Editing a nanobody against a sterol carrier protein

The target is the sterol carrier protein of Nocardioides faecalis: MGFKDADEVRHFVGGVFLTGFAHPEIGPRLRDSAVVLRLVFTEPASELVVDMPGGRIGAAEDLPEPTVVMRVKAAFANAYFQGRLNLPLAIARRQIAVEGALGGVLKLAPLSAILVPDYVASLRAERRDDLIVR

The starting nanobody, numbered sequentially along its chain, is: QVQLQESGGGLVQPGGSLRLSCAASGLTGSIKAMSWYRQAPGKERELVATTKVFLSKPQYADSVKGRFTISRDNAKNTVSLQMNSLKPEDTAVYYCNLWLSSSGVYEQYWGQGTQVTVSS

Computed backbone of the complex, before any changes:
Amino acid sequence: MGFKDADEVRHFVGGVFLTGFAHPEIGPRLRDSAVVLRLVFTEPASELVVDMPGGRIGAAEDLPEPTVVMRVKAAFANAYFQGRLNLPLAIARRQIAVEGALGGVLKLAPLSAILVPDYVASLRAERRDDLIVR
Amino acid sequence: QVQLQESGGGLVQPGGSLRLSCAASGLTGSIKAMSWYRQAPGKERELVATTKVFLSKPQYADSVKGRFTISRDNAKNTVSLQMNSLKPEDTAVYYCNLWLSSSGVYEQYWGQGTQVTVSS
């Protein structure tokens, strides 16, 4: 019913950031930010670091120190990238725990709405239509 | 050992056409995107065109829409850029870019670039 393992979480969520970096309008905004984002997922447990200035997506040991850490259930991350979770509201409801420089992430958050169709397309392309949130 | 080999650059008159090609070899994972970027003197590198495995349509910078066409040959791990109706402002070094994925780790690779010069 949800993501099957840590690799699948990193695959789909990492894919969103790849799509952003390889987007004519969004890519420059990501690279011009000073954000190094560490995402720590639960259910299943997984982790991803996104180095916005460096254009890198990967494991924590190979990337710079994060400027912000966000802890979230994988299902909530899935809903967020489909436009079904408002970031400031999710933080207020303790659905997402944040440590560090949140301001940089909040400036980038509106860009995720542009990527919603791409994220949904990635789920369909890999036959994970069951993850699509109504 | 991942290598990207660009070809097809050169000198062309305004209104002319060129076709760039980039072949990827030594792959250590699954191709997720292949793209063309360009960098003119004194300017930042900009995305020109991209193909992503899960998208049915390529994406283009506004400045090249209708003039440039990106295409990918999955069997040969090759991406091409057909550039028509070239203008002097298209003069730049054009770079091939590749995103690979292995076990949730995404790696980006760049070619060495090929010069395109459009002179009046």
């Amino acid at each position: 019913m949800g993501f099957k393992d840590a690799d699948e979480v990193r695959h789909f969520v990492g894919g969103v950031f790849l799509t952003g970096f390889a987007h004519p309008e969004i890519g420059p905004r990501l690279r011009d930010s000073a954000v190094v984002l560490r995402l720590v997922f639960t259910e299943p447990a997984s982790e991803l670091v996104v180095d916005m200035p460096g254009g890198r997506i990967g494991a924590a040991e190979d990337l710079p120190e994060p400027t912000v850490v966000m802890r979230v259930k994988a299902a909530f991350a899935n809903a967020y990238f489909q436009g079904r979770l408002n970031l400031p509201l999710a933080i207020a409801r303790r659905q997402i725990a944040v440590e560090g420089a949140l301001g940089g992430v909040l400036k980038l958050a509106p860009l995720s709405a542009i990527l919603v169709p791409d994220y949904v397309a990635s789920l369909r392309a890999e036959r994970r239509d069951d993850l699509i949130v109504r | 050992q991942v290598q990207l080999q660009e070809s097809g650059g050169g000198l062309v008159q305004p209104g002319g056409s060129l076709r760039l090609s980039c072949a990827a070899s030594g792959l250590t994972g699954s191709i997720k995107a292949m793209s063309w970027y360009r960098q003119a003197p004194g300017k930042e590198r900009e995305l020109v065109a991209t193909t992503k495995v899960f998208l049915s349509k390529p994406q283009y910078a506004d400045s090249v829409k209708g003039r440039f066409t990106i295409s990918r040959d999955n069997a040969k791990n090759t991406v091409s850029l057909q550039m028509n109706s070239l203008k002097p402002e298209d003069t730049a070094v054009y770079y091939c870019n590749l995103w690979l994925s292995s076990s949730g780790v995404y790696e980006q690779y760049w070619g060495q670039g090929t010069q395109v010069t459009v002179s009046s």

Nothing here comes from experiment: all structures and effects on binding are computational predictions.

The first design, A33L+L55G, is predicted to be deleterious, so the starting nanobody remains the incumbent, the best design so far. In CDR1, A33 only grazes target L18, whereas leucine rests against both L18 and A22. In CDR2, removing the L55 side chain gives up its packing on target D118. Nearby, binder K52 loses its hold on A22, although binder T50 and S56 gain hydrogen bonds. Either edit could be responsible for the net loss.

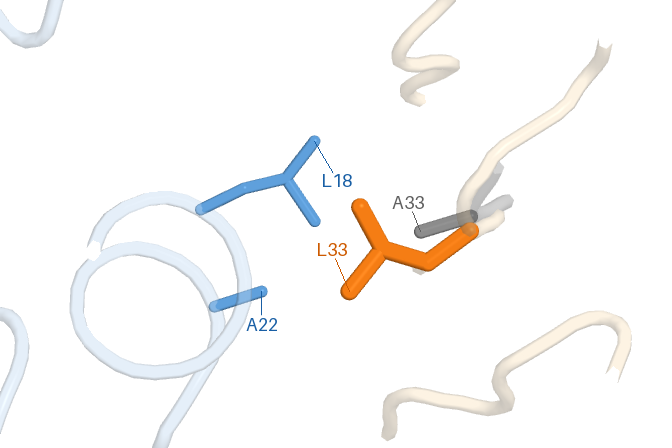
A33L beside target L18 and A22, with the old side chain in gray, the new one in orange and target residues in blue. In every panel, a dashed line is a polar contact in that particular model; the text follows the consensus of the predictions, so the two can differ.

With F54S+S101G, the modelled interface deteriorates sharply. The CDR2 ring of F54 lies against target D118 and S122, while serine merely brushes A125. In CDR3, glycine gives up the faint contact of S101 with target H11. Binder K52 trades its contacts with A22 for a salt bridge to D118. Lost packing may contribute, but the two edits cannot be separated here.

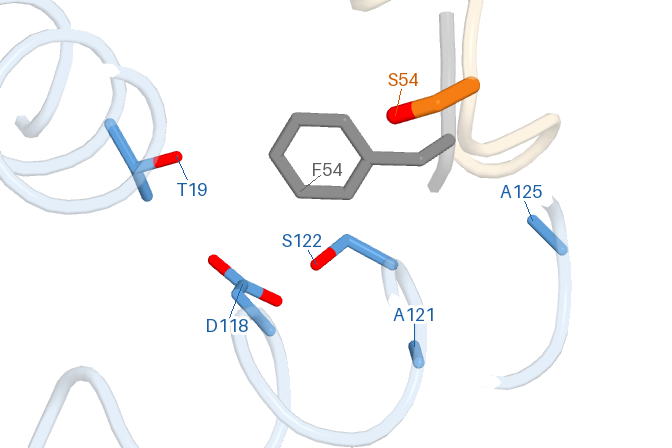
F54S with target T19, D118, A121, S122 and A125.

Y106I is predicted to be very harmful. This CDR3 tyrosine lies across target H11, G14, G15, L18 and I57, hydrogen-bonds to the backbone of H11 and G15 and to the H11 side chain, and pairs its own backbone with that of I57. With isoleucine, the nanobody adopts a different pose, placing the residue against target L18, F21 and A22. Glycines leave a helix backbone exposed, which probably suits a flat ring with a polar tip better than a branched hydrocarbon.

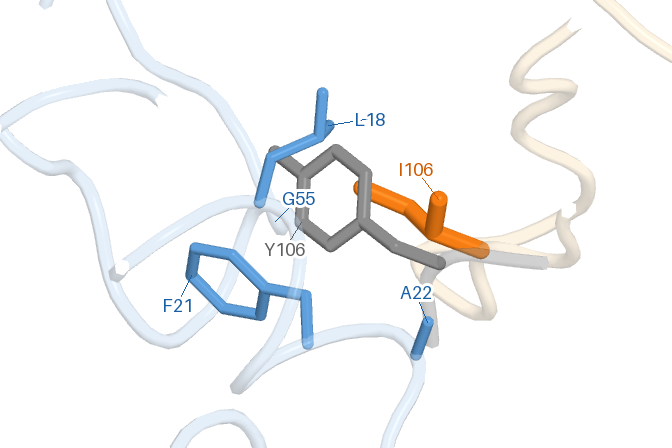
Y106I near target L18, F21 and A22, with the old binder overlaid on the new pose.

S35M+Y106R is predicted to be strongly deleterious. S35, in CDR1, has only a glancing contact with target A22, and the variant has no reliable placement from which to read new contacts. Arginine can donate hydrogen bonds, but it replaces the tyrosine ring with a flexible, charged chain. That is a plausible cause, though the methionine may share the blame.

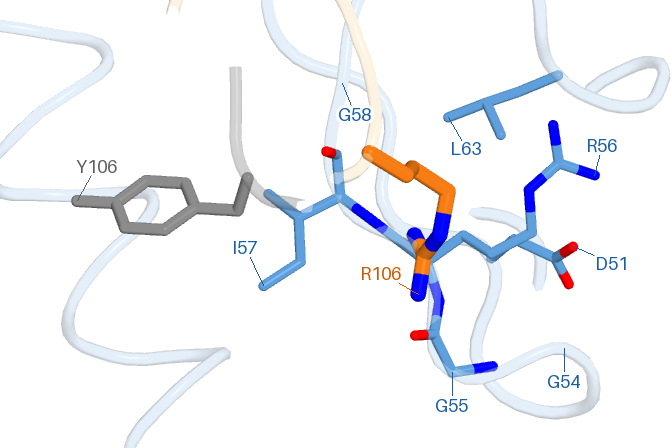
Y106R overlaid on the earlier design's pose, near target G55, R56, I57 and G58.

The modelled interface also deteriorates greatly with G104E+Y106M. The nanobody docks differently, and methionine lands on target L18, F21 and A22, just as isoleucine did. Position 104 in CDR3, formerly in light contact around target D7, R10 and H11, now makes a backbone hydrogen bond to target R31. The resemblance to Y106I suggests that losing the tyrosine drives the shift, although G104E is not tested alone.

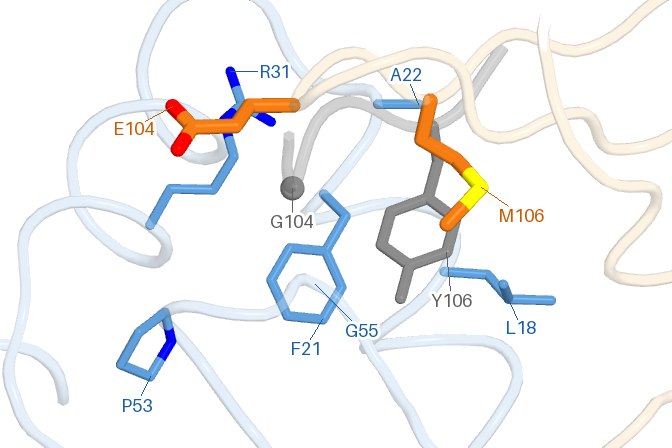
G104E+Y106M near target L18, F21, A22 and R31, with the old binder overlaid on the new pose.

Y106N is predicted to be highly harmful, and the model finds no convincing way to seat the nanobody. Asparagine offers hydrogen-bonding groups, but it is probably too short to reach the backbone of target H11 and G15 while also covering L18 and I57. Polarity alone does not appear to replace the ring.

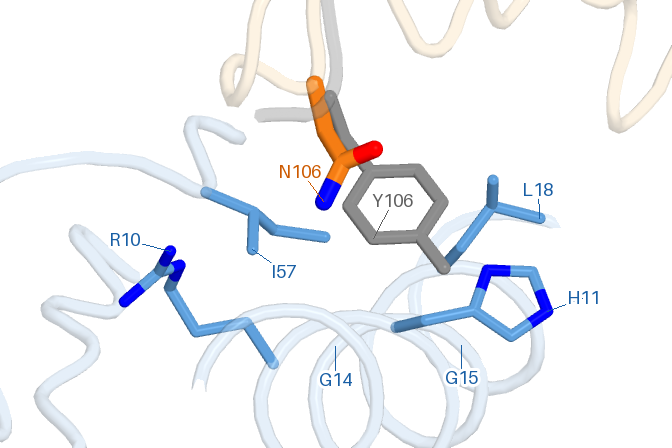
Y106N overlaid on the earlier design's pose, among target H11, G14, G15, L18 and I57.

S103G is predicted to be beneficial and becomes the incumbent. The CDR3 serine skims target D7 and R10, and glycine keeps only a faint touch on D7, so local contacts do not explain the gain. Binder K52 picks up a salt bridge to target D118, but that also appeared in the poorly performing F54S+S101G. Glycine may let the loop turn more comfortably.

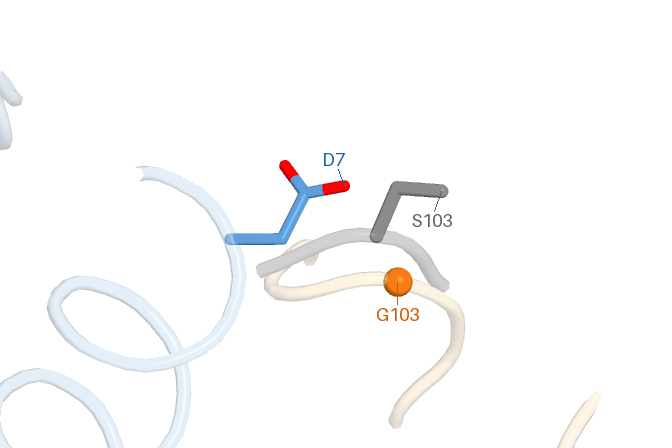
S103G next to target D7.

G104A, made on this new incumbent, is predicted to be severely deleterious. G104 makes only slight contact with target D7 and R10, yet adding a methyl group leaves the nanobody without a dependable pose. Such weak contacts cannot account for the loss. The loop may need a backbone conformation that favors glycine, or lack room for a side chain, and either would also fit the result of G104E+Y106M.

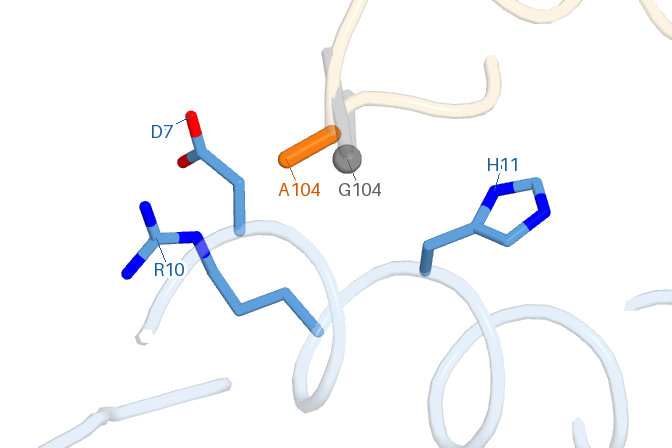
G104A overlaid on the earlier design's pose, near target D7, R10 and H11.

With Y106A, the modelled interface deteriorates drastically, and the nanobody's position becomes uncertain. Alanine removes both the ring that covers target G14, G15, L18 and I57 and the hydroxyl that can bond to the helix backbone. Since a small side chain is unlikely to clash, the result suggests that the tyrosine actively holds the complex together.

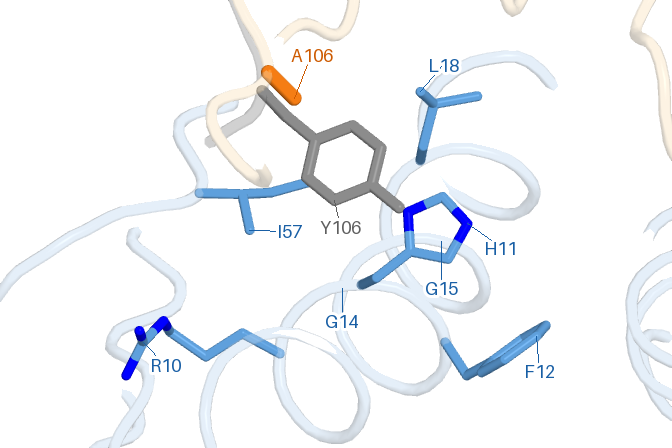
Y106A overlaid on the earlier design's pose, among target H11, G14, G15, L18 and I57.

S101E+V105W is predicted to be helpful, and both CDR3 edits join S103G in the incumbent. Where S101 only grazed target H11, the longer glutamate packs against it and forms a hydrogen bond. V105 had no consistent partner, whereas tryptophan spreads over target R10, G58 and A59. Binder G103 also gains a backbone hydrogen bond to R10, while K52 loses its bonds to target T19 and A22. Both larger side chains seem to reach underused surface, so neither can take sole credit.

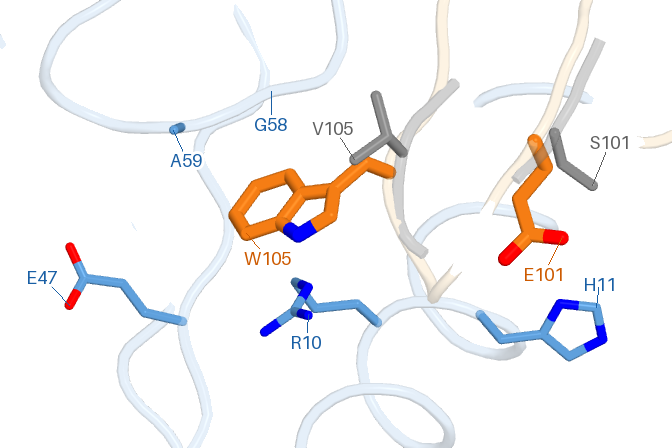
S101E+V105W with target R10, H11, E47, G58 and A59.

Q59S is predicted to be neutral and is not kept. In the incumbent, this CDR2 glutamine hydrogen-bonds to target H23 and rests on H23 and P24, while serine retains only the contact with P24. Binder T50 gains a hydrogen bond to the backbone of target A22, and F54 settles against D118. These may compensate, or the bond to H23 may simply be worth little.

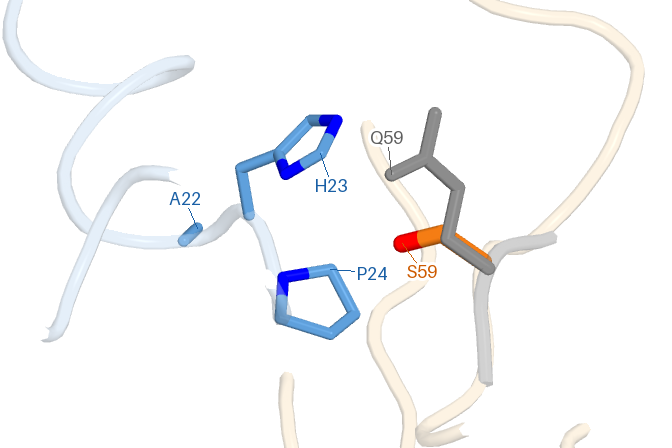
Q59S beside target A22, H23 and P24.

F54G is predicted to be harmless but brings no gain, and the incumbent stands. The ring, by now lying on target S122, A125 and E126, gives way to a glycine with no lasting contact. Binder K52 gains a hydrogen bond to target T19 and a salt bridge to D118, and T50 bonds to the A22 backbone. The ring thus looks dispensable here. That casts suspicion on S101G in the earlier F54S+S101G, although both the replacement and the surrounding design differ.

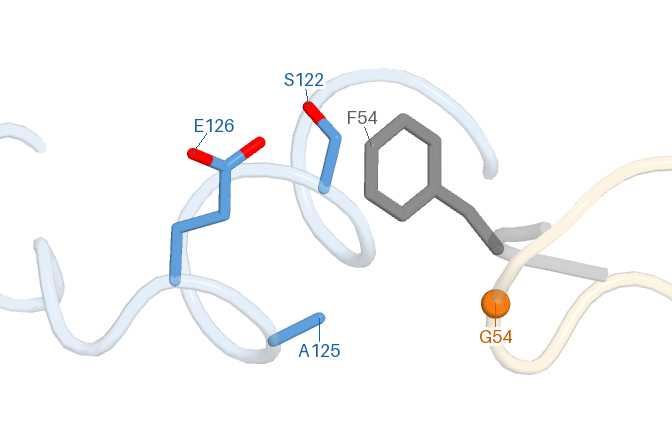
F54G with target S122, A125 and E126.

W99Y is predicted to be deleterious. The CDR3 tryptophan covers a hydrophobic patch formed by target L18, F21 and I57. Tyrosine keeps only L18 and instead hydrogen-bonds to target R31 and the backbone of G55. Binder K52 regains bonds to T19 and A22, but Y106 stops packing on H11. The likely lesson is that extra hydrogen bonds do not repay the loss of broad nonpolar coverage here.

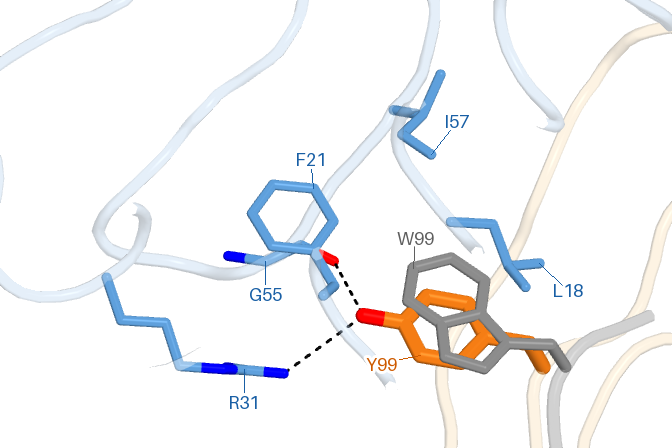
W99Y among target L18, F21, R31, G55 and I57.

Y106D is predicted to be extremely harmful, leaving no credible docked arrangement. The tyrosine's packing and its bonds to the backbone of target H11 and G15 are evidently hard to replace, even with the strengthened CDR3. Like asparagine, aspartate is short, and it would also bring a negative charge close to the hydrophobic target residues L18 and I57.

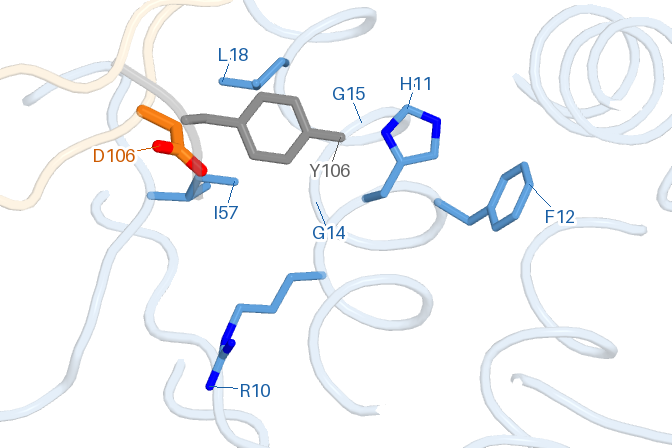
Y106D overlaid on the earlier design's pose, among target H11, G14, G15, L18 and I57.

With K32R, the modelled interface improves, and the edit is kept. The CDR1 lysine leans on target L18, whereas arginine forms a salt bridge with target E126. Binder K52 recovers its packing and backbone hydrogen bond at A22, while Q59 lets go of P24. Both residues are positively charged, so the benefit probably comes from the reach and geometry of arginine's guanidinium group.

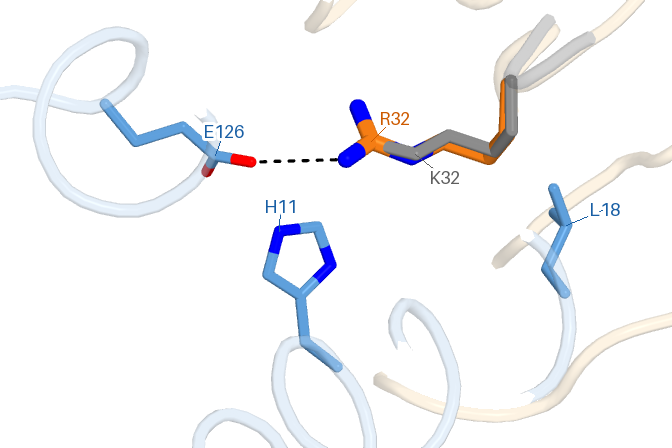
K32R with target H11, L18 and E126.

The best design overall is K32R+S101E+S103G+V105W. It has a confidently modelled interface and is predicted to be far better than the starting nanobody.

Its sequence is: QVQLQESGGGLVQPGGSLRLSCAASGLTGSIRAMSWYRQAPGKERELVATTKVFLSKPQYADSVKGRFTISRDNAKNTVSLQMNSLKPEDTAVYYCNLWLESGGWYEQYWGQGTQVTVSS

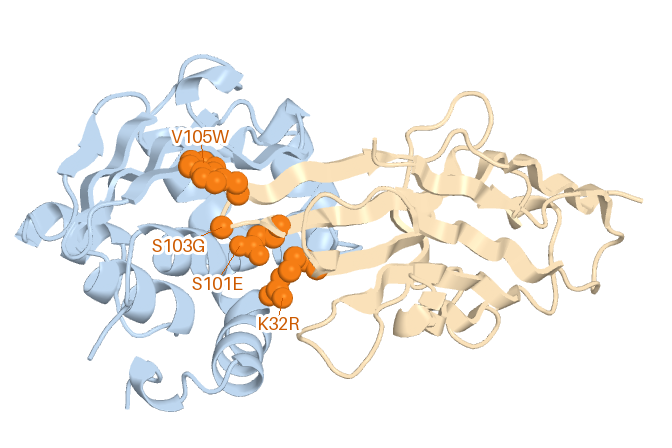
The whole final complex, with the target in pale blue, the binder in pale orange and side chains that differ from the start as orange spheres.

For this target, the predictions favor an interface built around two CDR3 aromatics. Binder position 106 wants tyrosine, lying over target G14, G15, L18 and I57 and bonding to the helix backbone. Every replacement tried is strongly disfavored, though no other aromatic is among them. Position 99 prefers tryptophan to tyrosine on the patch of target L18, F21 and I57.

Around that core, the predictions favor glycine at binder positions 103 and 104, arginine at 32 facing target E126, and, as a pair, glutamate at 101 against target H11 with tryptophan at 105 over target R10, G58 and A59. Binder F54 and Q59 each appear more forgiving. Binder L47, K52 and Q108 also contact the target but are untested, as are the like-charge approaches of binder E44 to target D32 and binder D62 to target E25. The changes the predictions most clearly warn against are removing the ring at 106, adding a side chain at 104, and trading hydrophobic coverage at 99 for polar contacts.